Binder design against L-2-amino-thiazoline-4-carboxylic acid hydrolase

The target was L-2-amino-thiazoline-4-carboxylic acid hydrolase from the Cyanobacteriota/Melainabacteria group.

Target sequence: MTTATKQLIESKWNTQKIQEETARLLASQWMAAYGVICEHGEEAIKKFENVKRQEKVAYFKALKVTTPMELVKAMAEFEANVFGSKIEIWGDDKQAHLSYKTCGMWEALKKFGHMSKEQEEKMGAQFENCTSMFAKEFGFKGETKFEGENCATLTFIKE

Starting minibinder: MTPAEFVAFQRDLQARADSDSDSDSDSDSDSDIARAALFVLAILLWHGADLDALEVFRDQYRRAR

All structures and effects on binding here were computational predictions, presumably reasonable but never measured.

The first mutant combined Phe6→Ala, Phe39→Arg, Leu44→Ala and Gln60→Met. The binder's Phe6 had packed around target Tyr34, Phe39 against target Glu20 and Ala23, and Leu44 against target Met105, Leu109 and Met123. Gln60 had hydrogen-bonded to the target backbone at Leu109 and Gly113. For this mutant, the predicted strength of binding persisted, and the starting design remained the incumbent, the best so far. Met60 lay against target Leu109, Phe112 and Met115, perhaps offsetting packing lost at the other three positions.

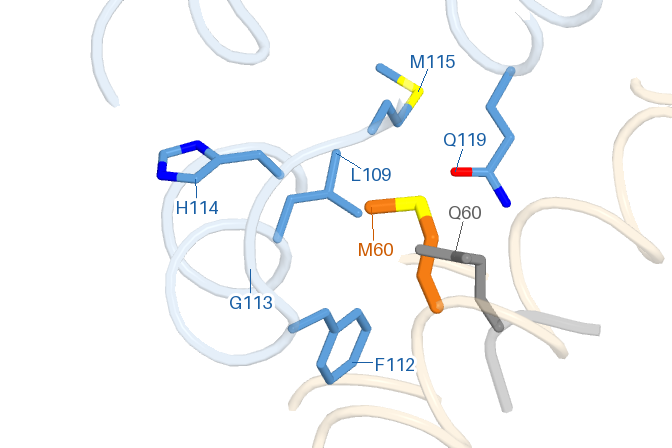
Gln60→Met near target Leu109, Phe112 and Met115, with the old side chain gray, the new one orange and target residues blue. Only one of the repeated predictions is pictured each time, with dashes for its possible hydrogen bonds; only those that persist from model to model count as bonds in the text.

Leu38→Arg replaced a leucine resting on target Arg24 and Ala27. After this mutation, the binder was predicted to bind far more loosely. No reliable pose emerged, but in the starting arrangement the new positive charge may have sat too near target Arg24.

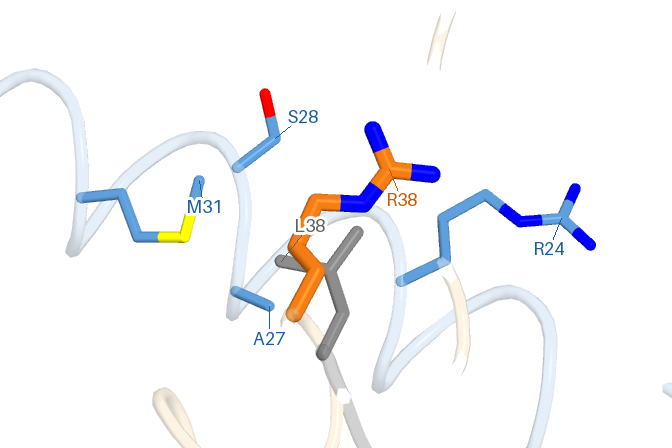
Leu38→Arg beside target Arg24, Ala27 and Met31.

Ala42→Gly removed a methyl group touching target Ala23 and Ala27, while Gln60→Leu removed the amide bonded to the target backbone. With both, modelled binding came out stronger than for the incumbent, and they were kept. Leu60 met target Leu109 and Met115, and Gly42 grazed target Ala27, Trp30 and Met31. Leucine plausibly suited its nonpolar neighbours, and glycine may have let the second helix settle differently, but neither was tested alone.

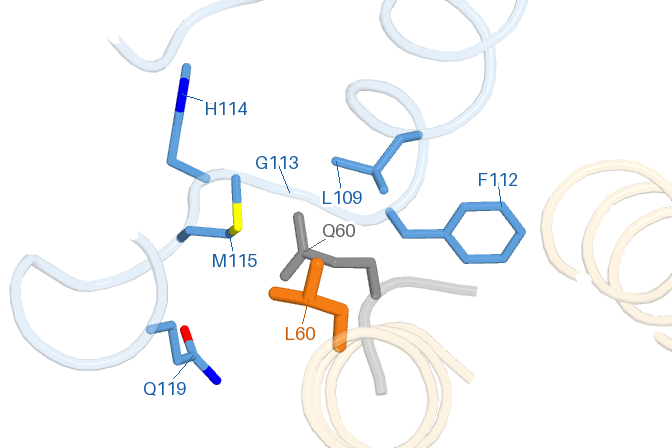
Gln60→Leu beside target Leu109, Phe112 and Met115.

Ile43→Leu altered a second-helix residue that now touched target Ala23, Ala27 and Met105. For this mutant, the predicted strength of binding grew, making it the incumbent. Leu43 retained target Ala27 and Met105 and added no partner, so the gain may have reflected a better shape or leucine's greater preference for helices.

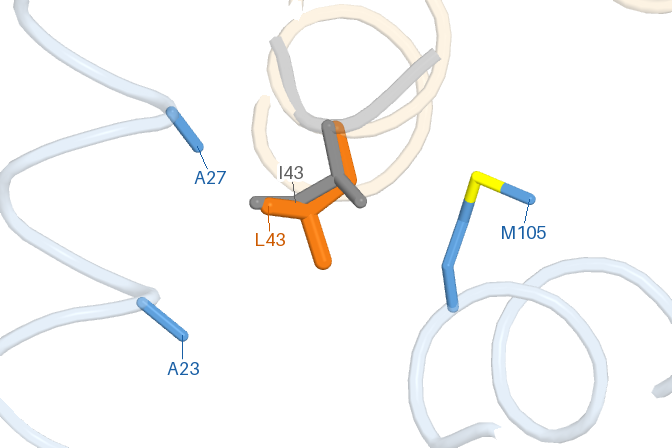
Ile43→Leu among target Ala23, Ala27 and Met105.

Ala36→Arg, Leu38→Arg, Leu41→Val and Trp46→Phe came together in the second helix. Ala36 had touched target Phe112, and Leu41 target Met31, which Leu38 by now only brushed. Trp46 had sat among target Leu26, Trp30, Phe78 and Phe83. After these mutations, the binder was expected to bind tighter, and all four were carried forward. The new residues kept those partners, while binder His47 gained a hydrogen bond to target Glu79 and packing against Phe83. The smaller ring at 46 may have made room for it. Arg38 lay on target Met31 rather than Arg24, perhaps explaining why it was now tolerated.

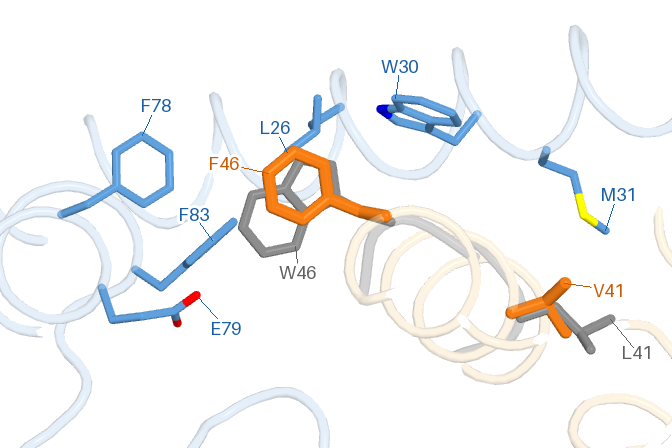
Trp46→Phe and Leu41→Val with target Trp30, Met31, Phe78 and Phe83.

The next mutant carried Gly42→Leu, Leu45→Lys, Glu55→Phe and Leu60→His. Gly42 had skimmed target Trp30, Leu45 had covered target Trp30 and Tyr34, Glu55 had formed a salt bridge with target Lys122, and Leu60 had touched target Leu109 and Met115. With these mutations, computed binding came out far weaker than for the incumbent. The pose was uncertain, although crowding at 42 and a partly buried charge at 45 were plausible causes.

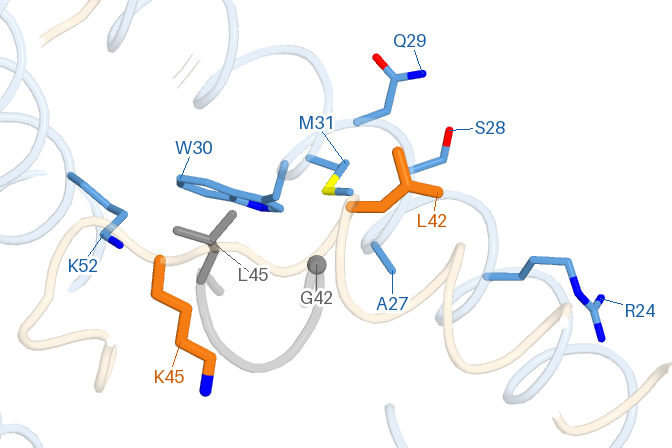
Leu45→Lys and Gly42→Leu overlaid on the incumbent's pose, near target Ala27, Trp30 and Lys52.

Phe6→Gln, Val7→Leu and Ile33→Tyr were then combined with Gly42→Leu. Phe6 and Val7 had lain along the target helix from Tyr34 to Glu39, while Ile33 and Gly42 had just reached target Phe112 and Trp30, respectively. For this mutant, the predicted strength of binding shrank sharply. It could not be placed reliably. A second loss involving Leu42 suggested, without proving, that this position had little room.

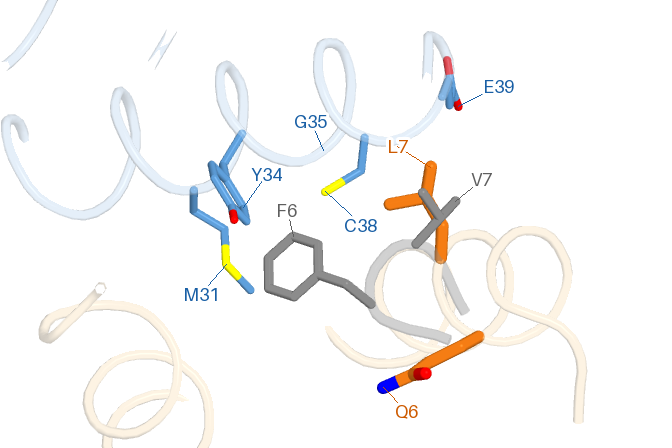
Phe6→Gln and Val7→Leu overlaid on the incumbent's pose, near target Tyr34, Cys38 and Glu39.

Phe6→Tyr and Gln10→Val changed the first helix, where Phe6 had contacted target Tyr34, Gly35 and Cys38, and Gln10 had hydrogen-bonded to the backbone of target Met31. After both, the binder was predicted to bind much more loosely. Its contacts were unresolved, but valine's lack of a hydrogen-bonding side chain, or a poorly accommodated tyrosine hydroxyl, could have been responsible.

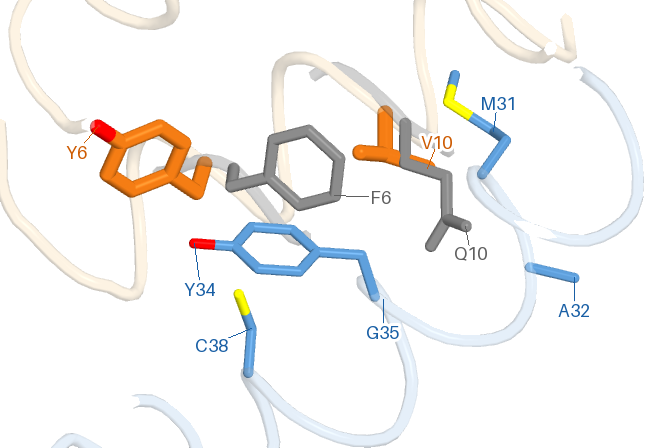
Phe6→Tyr and Gln10→Val overlaid on the incumbent's pose, near target Met31, Tyr34 and Cys38.

Phe6→Arg and Gln10→Phe altered the same contacts, joined by Leu13→Arg and Asp50→Asn. Leu13 had grazed target Met31, and Asp50 had rested on target Gln126. With all four, modelled binding came out far below the incumbent's. No dependable pose was found; the loss of the Gln10 hydrogen bond was again one candidate cause.

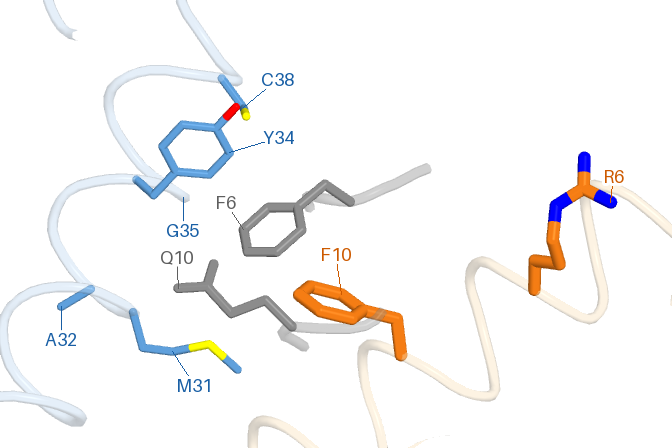
Phe6→Arg and Gln10→Phe overlaid on the incumbent's pose, near target Met31, Tyr34 and Cys38.

Val41→Trp enlarged a side chain lying against target Met31. For this mutant, the computed strength of binding fell steeply. Trp41 still reached that methionine, but binder Phe39, Leu44 and Phe46 lost target Ala108, Phe127 and Phe78, respectively. The bulky ring probably disturbed the seating of the helix, where leucine and valine had both fitted.

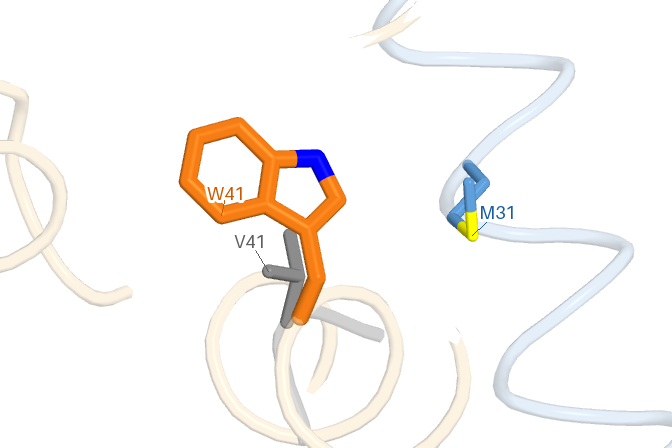
Val41→Trp beside target Met31.

Val41→Leu, Asp50→Phe, Ala53→Ser and Ala64→Gln followed. Val41 had touched target Met31, Asp50 and Ala53 target Gln126, and Ala64 target Phe112. After these mutations, the binder was expected to hold far more loosely. Phe50 reached target Glu49 and Gln64 hydrogen-bonded to the backbone of target Phe112, but the pose shifted, and binder Pro3 and Val7 lost contacts. The local gains apparently could not repay that displacement.

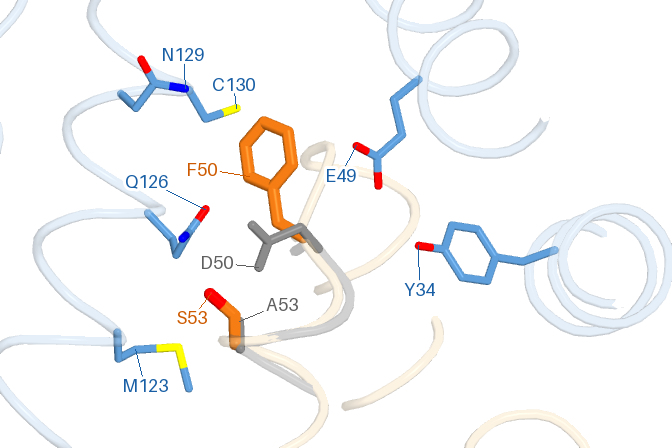
Asp50→Phe and Ala53→Ser near target Glu49, Met123 and Gln126.

Phe39→Ala removed a ring spanning target Ala23, Arg24 and Ala108, and Ala49→Glu changed a loop residue lightly touching target Gln126 and Phe127. With this pair, predicted binding came out much weaker than for the incumbent. Glu49 leaned on target Gln126, while Ala39 scarcely reached target Ala27. Lost bulk at 39 was a plausible cause, since the long arginine had been tolerated there in an earlier combination.

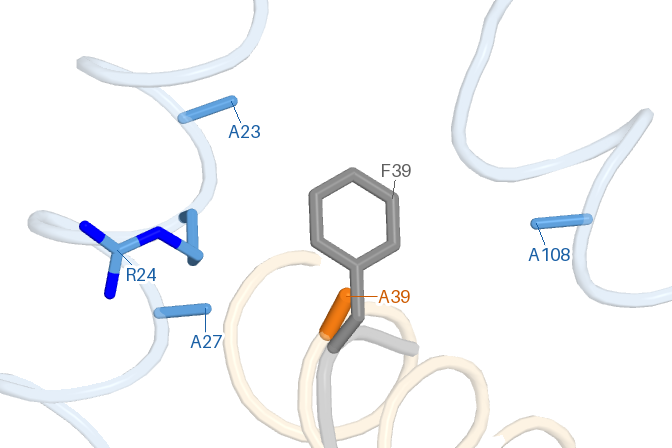
Phe39→Ala among target Ala23, Arg24, Ala27 and Ala108.

Ile33→Ala trimmed a marginal contact with target Phe112, and Leu43→Phe enlarged the residue between target Ala27 and Met105. For this mutant, the modelled strength of binding shrank greatly. Without a trustworthy pose the cause stayed open, though a ring may have overfilled a space that accepted isoleucine and leucine.

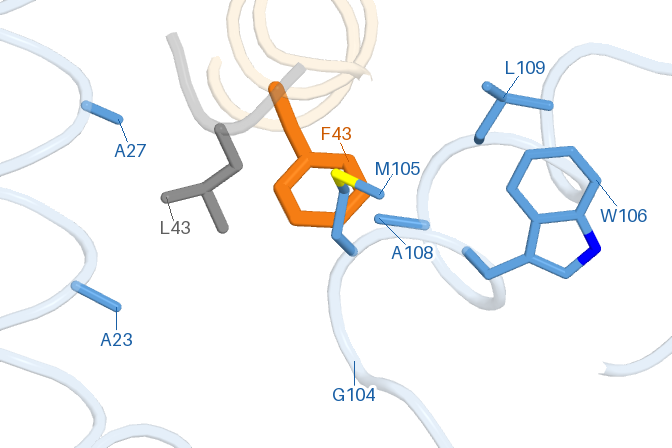
Leu43→Phe overlaid on the incumbent's pose, near target Ala27 and Met105.

Asp50→Asn and Ala64→Met changed residues touching target Gln126 and Phe112, respectively. After both, the binder was predicted to bind as before, and the incumbent stayed. Both contacts survived, and Asn50 added a backbone hydrogen bond with target Gln126, suggesting some latitude at these positions.

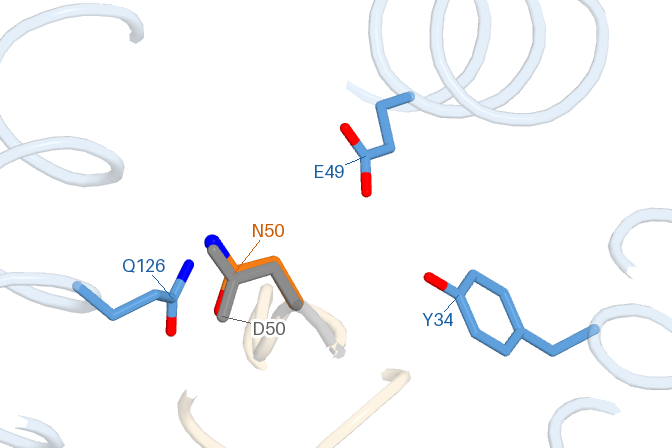
Asp50→Asn near target Tyr34, Glu49 and Gln126.

Another mutant combined Leu43→Ile, Leu45→Met, Phe46→Gln and Leu60→Ile. Leu43 had met target Ala27 and Met105, Leu45 target Trp30 and Tyr34, Phe46 the aromatic pocket, and Leu60 target Leu109 and Met115. With these mutations, computed binding came out far weaker than for the incumbent. Gln46 hydrogen-bonded to target Trp30 but lost Leu26 and Phe78, and Ile60 traded target Leu109 for Phe112 and Gly113. A polar group in that oily pocket probably hurt, as did undoing the favorable mutation at 43.

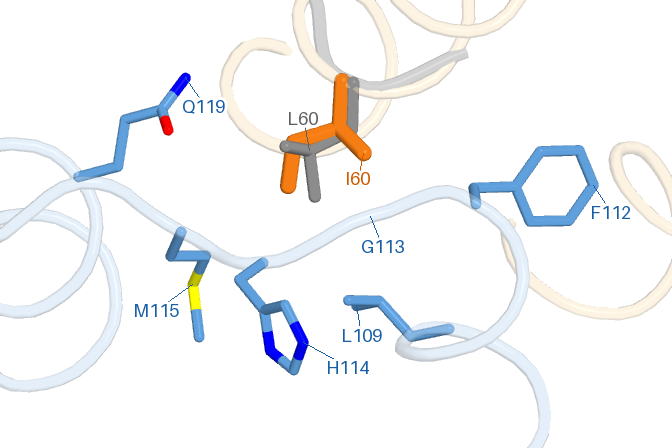
Leu60→Ile near target Leu109, Phe112, Gly113 and Met115.

Asp50→Gly removed the loop side chain resting on target Gln126. For this mutant, the predicted strength of binding held steady, leaving the incumbent in place. Binder Gly50 and Ala53 made backbone hydrogen bonds with that glutamine while Gly48 lost its own, so the aspartate side chain seemed dispensable.

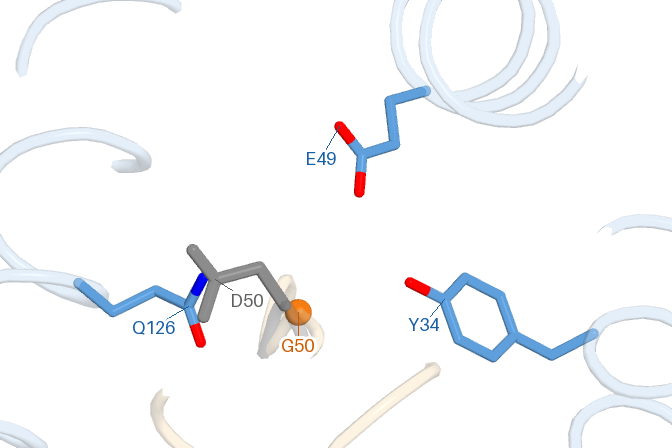
Asp50→Gly near target Tyr34, Glu49 and Gln126.

Gln10→Ala, Asp18→Phe, Ile33→Ser and Leu60→Met were tried together. Gln10 had bonded to target Met31, Asp18 had lacked a steady partner, Ile33 had brushed target Phe112, and Leu60 had touched target Leu109 and Met115. After these mutations, the binder was expected to bind much more loosely. No pose was credible enough to explain why, although replacing Gln10 had once more accompanied a large loss.

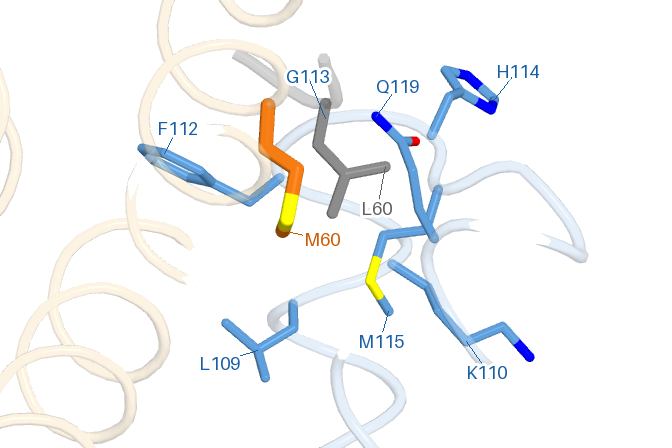
Leu60→Met overlaid on the incumbent's pose, near target Leu109, Phe112 and Met115.

Phe6→Gln and Leu51→Gln replaced two nonpolar residues packed against target Tyr34. With the pair, modelled binding came out weaker than for the incumbent. Gln51 hydrogen-bonded to that tyrosine, and Gln6 kept target Tyr34 and Cys38 but lost Gly35. The new bond presumably did not make up for the reduced hydrophobic cover.

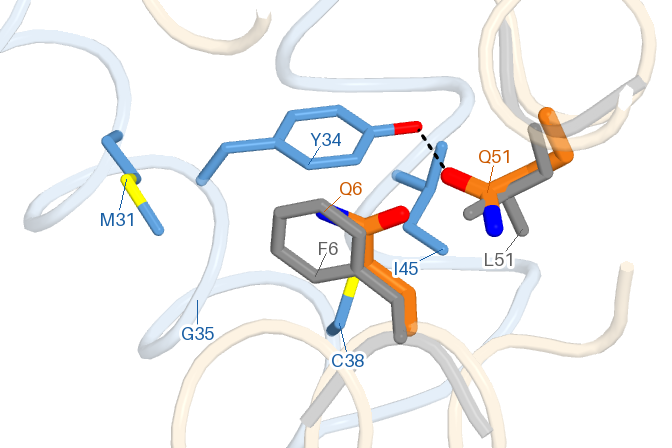
Phe6→Gln and Leu51→Gln around target Tyr34, Gly35 and Cys38.

The best design therefore carried Ala36→Arg, Leu38→Arg, Leu41→Val, Ala42→Gly, Ile43→Leu, Trp46→Phe and Gln60→Leu. It had a confidently modelled interface and was predicted to bind far better than the start.

Final sequence: MTPAEFVAFQRDLQARADSDSDSDSDSDSDSDIARRARFVVGLLLFHGADLDALEVFRDLYRRAR

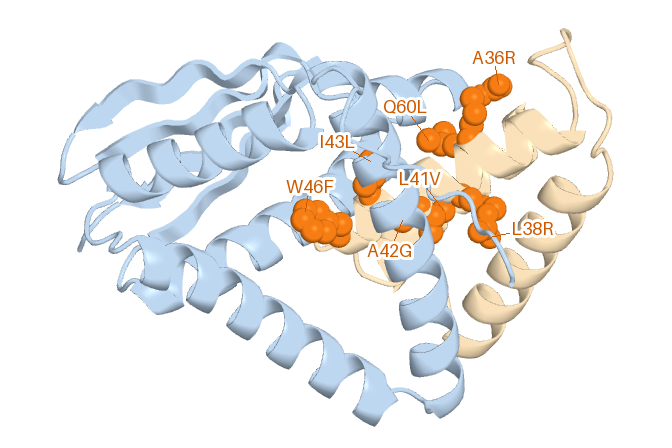
The final complex, with the target pale blue, the binder pale orange and side chains that differ from the start as orange spheres.

The predictions favored a closely fitted, largely hydrophobic second helix. The clearest evidence supported leucine at binder position 43, against target Ala27 and Met105, and a modest aliphatic residue at 41, against target Met31. Combined mutations pointed to glycine at 42, a large side chain at 39, and phenylalanine at 46 in the target's aromatic pocket, with binder His47 bonded to target Glu79.

On the flanking helices, they more tentatively favored Gln10 for its bond to the target backbone, nonpolar residues at 6 and 51 around target Tyr34, and leucine at 60 against target Leu109 and Met115. Loop position 50 accepted asparagine or glycine. The predictions disfavored mutants with bulk at 42, aromatic rings at 41 or 43, or polar residues at 45 or 46, and extra hydrogen bonds did not rescue designs that gave up hydrophobic packing.